# Minibinder mutations at the interface with a MoaD/ThiS family protein

The target was a MoaD/ThiS family protein from Chloroflexota.

Target sequence: MPLITVQFYTLWRQYLGVDQVSIEAESLEDALNQIDQRYGAVLKAKLQARGVKVDGKMHDFSMVLLNNTNVRNLKADTLKEGDALRFFPPVMGG

Starting binder sequence: DEALLRALKAGDPQMAAFLNFKIMVDDIPDTDDDNEEPIDLLIAFAKNFAGLKNAIRGMIKYAKKKKKTSKRKRQFTRLINALKKILAQ

Here is the predicted structure of the unmutated complex.
């Protein structure tokens, strides 16, 4: 399984208290689901306490880059050893 | 950051894009090193907002301001040039 680095930026870094974590994941979908399982509920609770309601999994209400490419623009589900998966608050409202 | 949260609550994509960028720039260590990754990421981030012209103009203005006192002047010049390219699209 590729070992990848997952990074949290700006408000996500502040609310989670985590700059980055390393995870092993066999695919992009696997990585996104692992991150949602670990941080999704905590992040939703923090947002809801501040009056922001979000729906779906963490990657549904985040902007997510694999390395320097928005995951919405990717066709493949492949990860490579040392990839960086980067999470930002959404810019476009829900 | 309270300002970013307010922009998200208001559904203000121009301000949200700019404030994310500003926070990322402020997080770059002011050290004289040749690691280009932070600048590469800012460029990649900004490309997602090419249609938000006022946000890109704000990013350019902020990057110019940071360049004046930065130990990474060449890197900020590269960022500014890339942002101008995005704005021109």
């Amino acid at each position: 399984m590729p070992l990848i680095t997952v990074q949290f930026y700006t408000l996500w870094r502040q609310y989670l208290g985590v700059d980055q974590v390393s995870i092993e994941a066999e695919s992009l979908e696997d990585a996104l689901n692992q991150i949602d399982q670990r941080y999704g509920a905590v992040l939703k609770a923090k947002l809801q306490a501040r009056g922001v309601k979000v729906d779906g999994k963490m990657h549904d209400f985040s902007m997510v880059l694999l390395n320097n490419t928005n995951v919405r623009n990717l066709k493949a589900d492949t990860l490579k050893e040392g990839d960086a998966l980067r999470f930002f608050p959404p810019v476009m409202g829900g | 950051d309270e300002a970013l949260l307010r922009a998200l609550k208001a559904g203000d994509p121009q301000m949200a894009a700019f404030l994310n960028f500003k926070i990322m720039v402020d997080d770059i260590p002011d050290t004289d090193d040749d690691n280009e990754e932070p600048i590469d990421l800012l460029i990649a981030f900004a490309k997602n907002f090419a249609g938000l012209k006022n946000a890109i103009r704000g990013m350019i203005k902020y990057a110019k301001k940071k360049k004046k006192t930065s130990k990474r002047k060449r890197q900020f010049t590269r960022l500014i040039n890339a942002l101008k390219k995005i704005l021109a699209q």

All structures were modeled, and the effects on binding are computed estimates that have not been tested by experiment.

## The binder's helices and the target's sheet

The first mutant combined E2D and M24Y. Binder Glu2, in helix 1, had only grazed target Arg50, while Met24, in helix 2, lay against target Phe88. This variant was predicted to be a weaker binder than the starting design, which remained the parent sequence. Asp2 made no lasting contact, and Tyr24 rested on target Tyr9 instead of Phe88. Binder Pro13 and Asn20 also lost packing, possibly because the ring displaced helix 2.

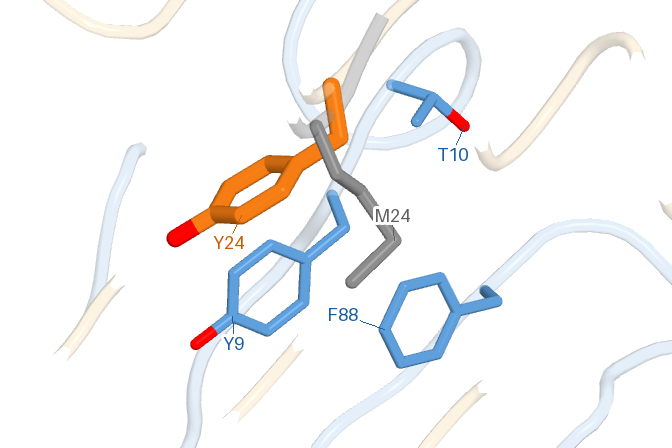
M24Y near target Tyr9, Thr10 and Phe88, with the old side chain in gray, the new one in orange and target residues in blue. Only one of the repeated predictions is pictured each time, with dashes for its possible hydrogen bonds; the text follows the consensus of the predictions, so the two can differ.

N20E changed a helix 2 asparagine that touched and hydrogen-bonded to target Thr10. The mutant was likely on par with the parent sequence and was not kept. Glu20 preserved the bond and reached target Pro89, but the cost of partly burying a charge may have offset the added contact.

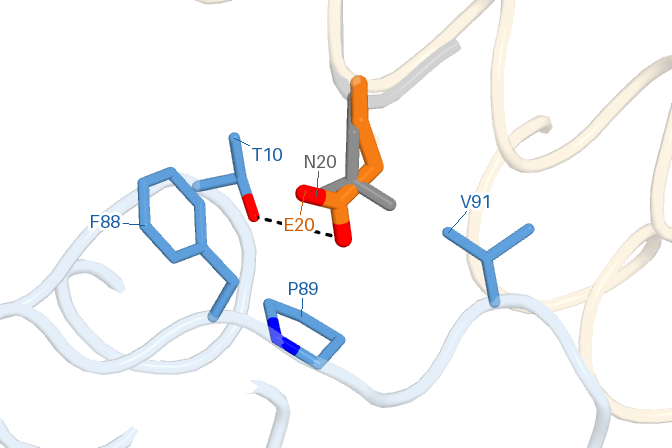
N20E with target Thr10, Phe88, Pro89 and Val91.

L41H was paired with L52V. Binder Leu41, in helix 3, sat against Tyr9, Arg86 and Phe88 of the target's sheet, and loop residue Leu52 brushed target Val91. For predicted binding, the pair was strongly detrimental. The mutant could not be placed reliably on the target, so its contacts are unknown. A polar imidazole may suit this largely hydrophobic patch poorly, although L41H was not tested alone.

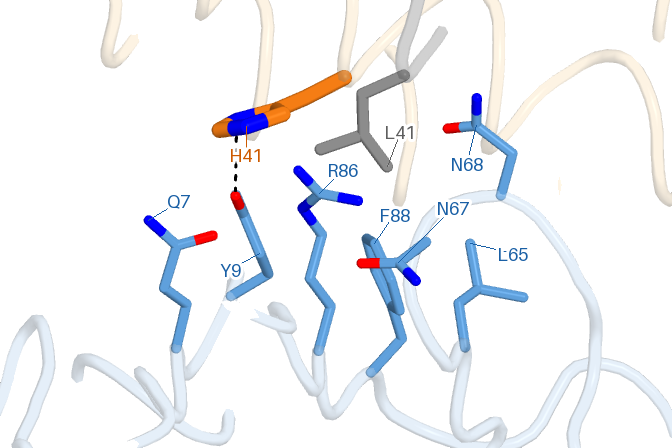
L41H with target residues including Tyr9, Leu65, Arg86 and Phe88.

D27R reversed the charge of a helix 2 aspartate that formed a salt bridge with target Arg13. Its computed effect on binding, judged against the parent sequence, was neutral, and it was not retained. Arg27 lay against Arg13 despite their like charges. The salt bridge may have contributed little, or packing between the arginines may have compensated.

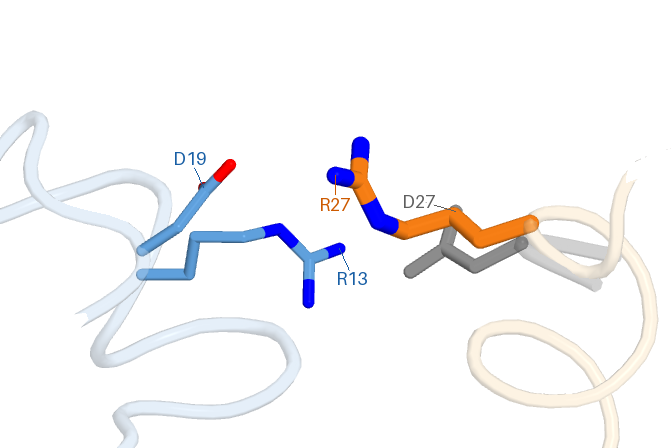
D27R with target Arg13 and Asp19.

## Around the target's C-terminal loop and Phe88

L8F enlarged a helix 1 leucine that rested on target Pro90. Compared with the parent sequence, the mutant showed a loss of predicted affinity. Phe8 kept that contact and added target Val52 and Gly93, so lost contacts did not explain the result. The rigid ring may have fitted less comfortably beside the loop.

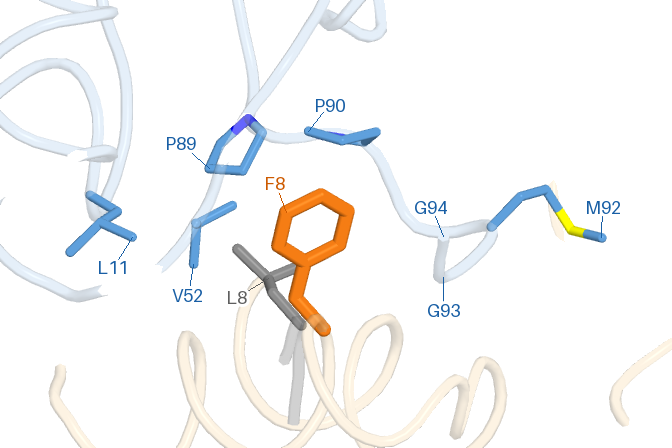
L8F with target residues including Val52, Pro90 and Gly93.

M24Y was next made alone, replacing the binder methionine that lay on target Phe88. The models indicated that binding would probably be severely compromised. Tyr24 again met target Tyr9 instead of Phe88, suggesting that flexible methionine fitted a space that tyrosine could not. This mutation was enough to account for the decline seen alongside E2D, though the contacts did not explain why that decline was smaller.

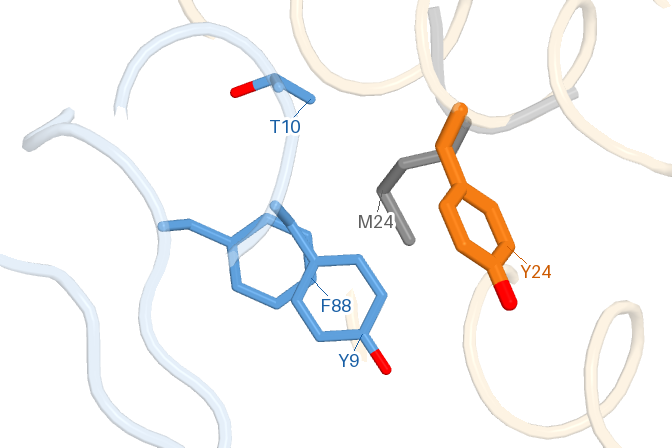
M24Y with target Tyr9, Thr10 and Phe88.

D1S and F49H were introduced together. The binder's N-terminal Asp1 was in marginal contact with target Leu11 and Gln14, and Phe49, in helix 3, touched target Met63 and Val91. The variant was predicted to be a stronger binder and became the parent sequence. Ser1 stayed at the margin, while His49 kept Val91 but left Met63. Removing an acidic side chain or installing a smaller, more polar ring may have helped, but the contacts offered no clear explanation and neither mutation could be credited alone.

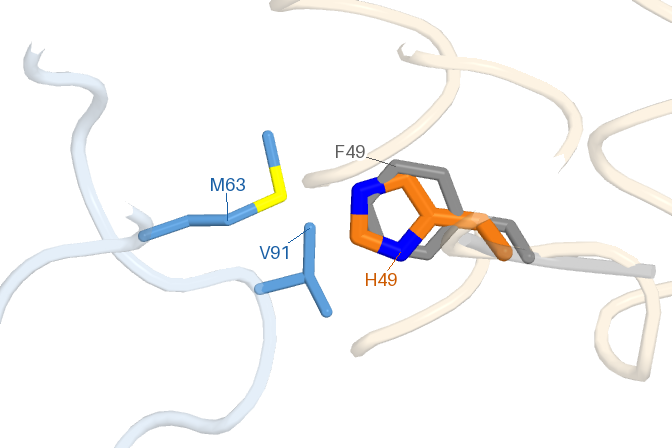
F49H with target Met63 and Val91.

G11Y added a side chain to the loop between binder helices 1 and 2, where Gly11 just reached target Gly93. The mutant was likely a poorer binder than the new parent sequence. Tyr11 settled against Gly93, but this small contact may not have repaid the loss of glycine's backbone freedom in the turn.

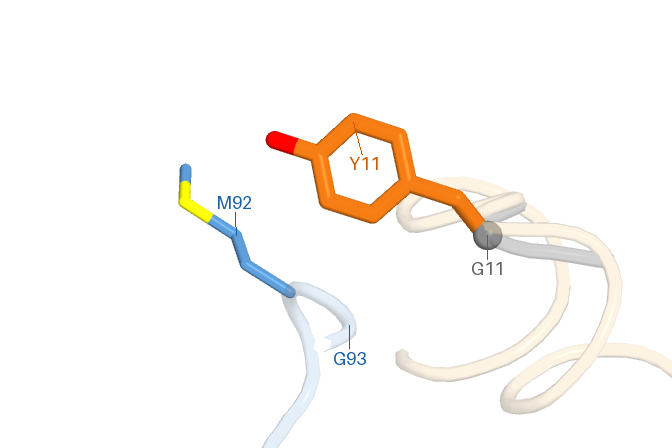
G11Y with target Met92 and Gly93.

D12A was combined with A17R. In the binder, loop residue Asp12 skimmed target Val91, and Ala17, in helix 2, sat against it. For modeled binding, the combination was highly detrimental. Arg17 touched target Val91 and Met92 and hydrogen-bonded to the Val91 backbone, but Ala12 made no stable contact and binder Ala16 lost Val91. Arginine may have crowded the loop, or removing Asp12 may have destabilized the start of helix 2.

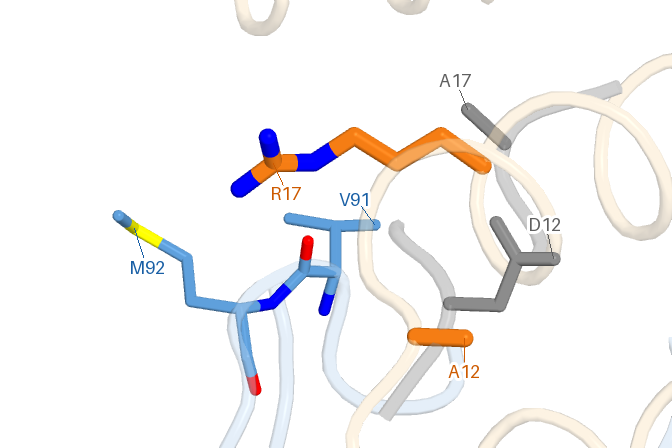
A17R and D12A with target Val91 and Met92.

D27A and L41F altered the binder's salt bridge to target Arg13 and its leucine on target Tyr9, Arg86 and Phe88. Their predicted effect on binding, judged against the parent sequence, was a large reduction. Ala27 had no steady partner, while Phe41 kept the leucine's contacts and added target Leu65. Elsewhere, binder Asn48 lost its hydrogen bond to target Asn70, and Ala16 left target Val91. Because D27R had been tolerated, suspicion fell on the bulkier Phe41 shifting helix 3, although the two mutations were not separated.

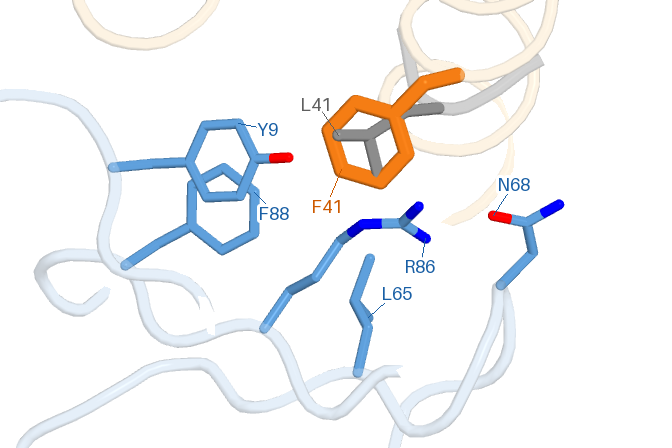
L41F with target Tyr9, Leu65, Asn68, Arg86 and Phe88.

K9W was made with P13I. Binder Lys9, in helix 1, hydrogen-bonded to the backbone of target Arg50 and lay along target Val52, while Pro13, at the start of helix 2, touched target Met92. Relative to the parent sequence, the mutant showed a large loss of computed affinity. Trp9 contacted target Gly51 and Val52 without the hydrogen bond. Ile13 still met Met92, but binder Ala16 and Ala17 both lost target Val91. The missing bond, a repositioned helix 2 or both could have been responsible.

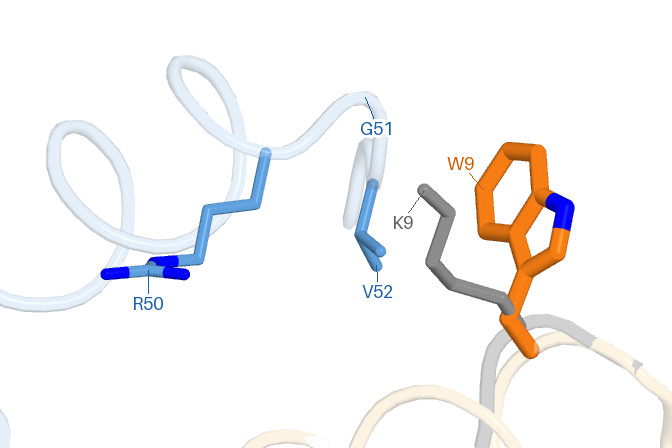
K9W with target Arg50, Gly51 and Val52.

## Between target Thr10 and Pro89

N20Q lengthened by one methylene the binder side chain that bonded to and touched target Thr10. Binding was predicted to be improved, and the mutant became the parent sequence. Gln20 retained Thr10, packed against target Pro89 and hydrogen-bonded to the backbone of Pro89 and Pro90, although binder Pro13 and Ala17 each gave up a contact. Glutamate had offered similar reach without a gain, so the amide probably mattered: unlike a carboxylate, it can donate hydrogen bonds to backbone carbonyls.

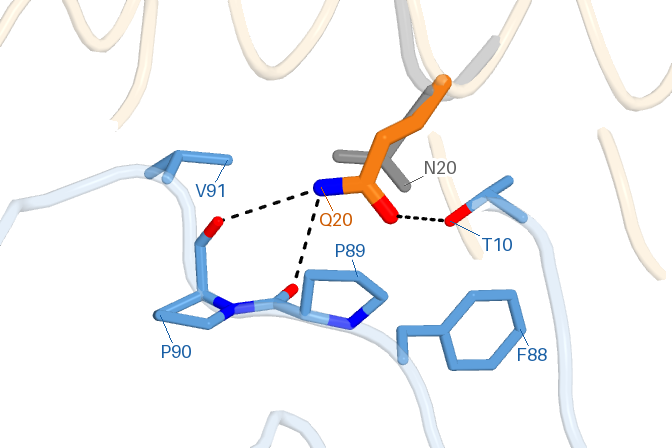
N20Q with target Thr10, Phe88, Pro89, Pro90 and Val91.

Q20F then exchanged this glutamine, bonded to target Thr10, Pro89 and Pro90, for an aromatic residue. The variant was predicted to be a far weaker binder than the parent sequence. Phe20 lay against target Thr10, Pro89 and Val91 but formed no hydrogen bonds. It probably covered polar groups without satisfying them.

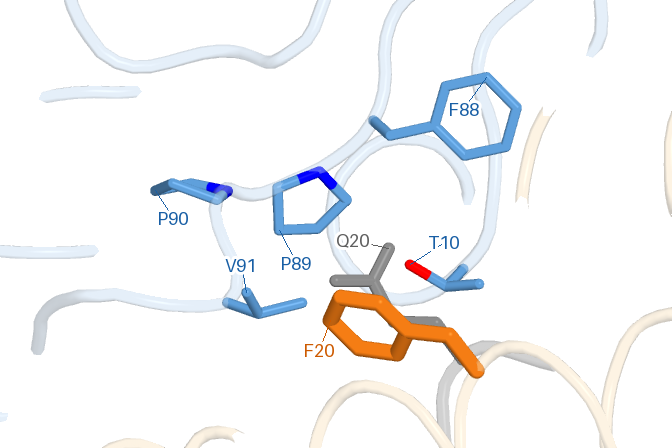
Q20F with target Thr10, Phe88, Pro89, Pro90 and Val91.

## The interface rim and the target's helices

L5Y replaced a helix 1 leucine that contacted target Leu11 and Arg50. The mutant was likely comparable to the parent sequence in binding and was not kept. Tyr5 held both contacts and hydrogen-bonded to the Arg50 backbone, while binder Gln20 lost its bond to target Pro90. The two changes may have canceled.

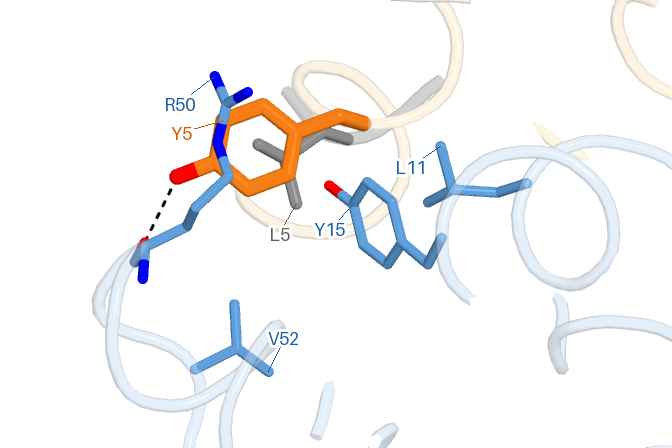
L5Y with target Leu11, Tyr15, Arg50 and Val52.

I23N put a polar residue in helix 2, where isoleucine had leaned on target Thr10. For predicted binding it was neutral, and the parent sequence stood. Asn23 still touched Thr10, although binder Leu5 lost target Leu11. This contact apparently did not require a hydrophobic side chain.

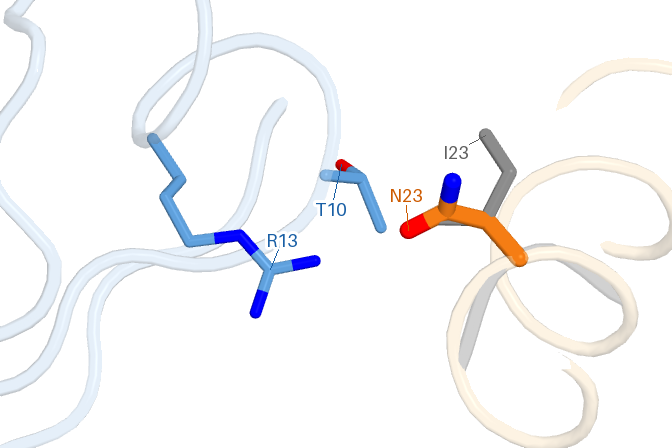
I23N with target Thr10 and Arg13.

E2P accompanied L52I. Binder Glu2 had no consistent partner, and Leu52 only grazed target Val91. The modeled effect on binding was neutral, and neither mutation was carried forward. Pro2 likewise found no partner and Ile52 remained marginal, consistent with both positions being peripheral.

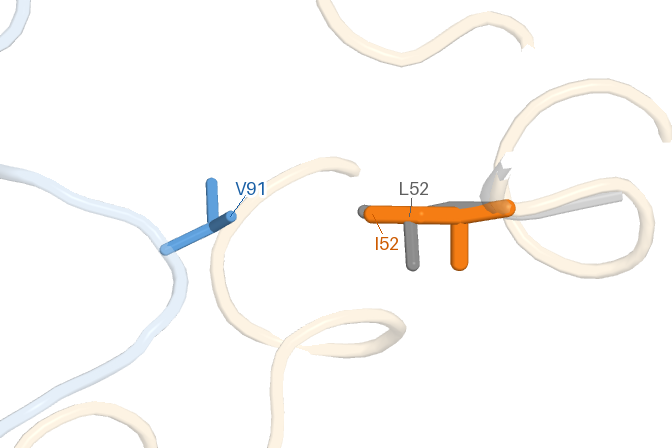
L52I with target Val91.

L5K and K9Y changed two helix 1 residues together: Leu5, on target Leu11 and Arg50, and Lys9, which bonded to the Arg50 backbone and touched target Val52. The mutant showed lower predicted affinity than the parent sequence. Lys5 kept the leucine's contacts and added target Tyr15, but brought a positive charge close to Arg50. Tyr9 hydrogen-bonded to Tyr15 instead of Arg50 and lay against target Leu47, Arg50 and Val52. Binder Ser1 and Gln20 also lost bonds to target Gln14 and Pro90, respectively. Repulsion and the lost bonds may have outweighed the added packing.

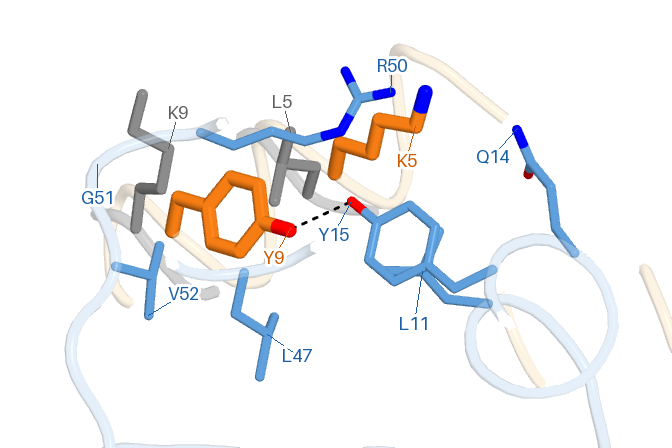
L5K and K9Y with target residues including Leu11, Tyr15, Leu47, Arg50 and Val52.

K9R substituted another basic residue for the binder lysine that engaged target Arg50 and Val52. Binding was expected to be essentially unaffected, and the mutation was not adopted. Arg9 preserved the bond to the Arg50 backbone and touched target Gly51 in place of Val52. Both aromatic replacements had lost this bond, suggesting that it mattered, though each came with a second mutation.

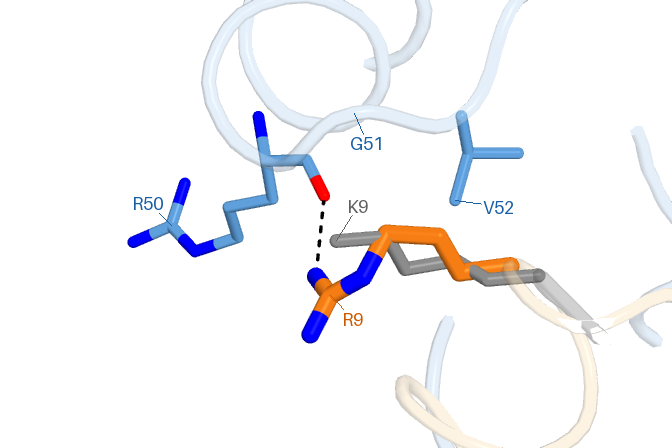
K9R with target Arg50, Gly51 and Val52.

## The complete interface

The best design carried D1S, N20Q and F49H. It was predicted to bind far better than the starting design, and its interface was modeled with confidence.

Final binder sequence: SEALLRALKAGDPQMAAFLQFKIMVDDIPDTDDDNEEPIDLLIAFAKNHAGLKNAIRGMIKYAKKKKKTSKRKRQFTRLINALKKILAQ

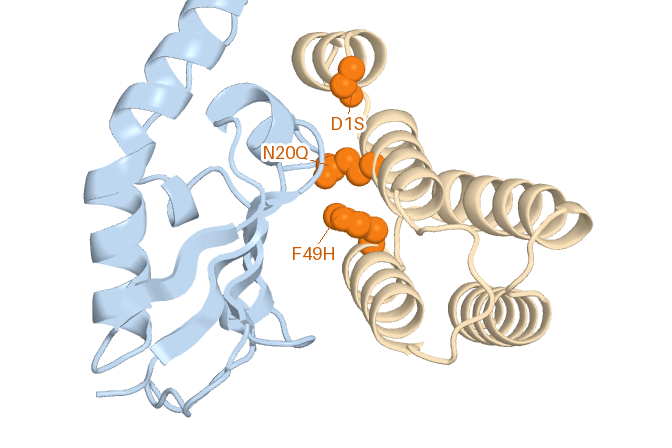
The final complex, with the target in pale blue, the binder in pale orange and side chains that differ from the start as orange spheres.

The predictions favored glutamine at binder position 20, a neutral hydrogen-bond donor long enough to link target Thr10 with the backbone of Pro89 and Pro90. On the target's sheet they favored nonaromatic hydrophobic residues, with Met24 on Phe88 and Leu41 on Tyr9, Arg86 and Phe88, although position 41 was varied only in double mutants. Binder Ala44, Phe45 and Asn48 extended this surface to target Met63, Asn68 and Asn70 but were never mutated.

In helix 1, the models preferred leucine at position 8, accepted leucine or tyrosine at 5, and accepted lysine or arginine at 9 to bond to the target's Arg50 backbone. Ser1 and His49 were favored as a pair, while positions 2, 23, 27 and 52 tolerated some change. Target Val91 was best accommodated with the compact binder residues Pro13, Ala16 and Ala17 left in place.

The predictions argued against aromatic rings at binder positions 8, 11, 20 and 24 and, less certainly, against rings at 9 and 41, lysine at 5 and arginine at 17. Added bulk often made new contacts without improving predicted binding, so the models favored close fit and satisfied hydrogen bonds over size.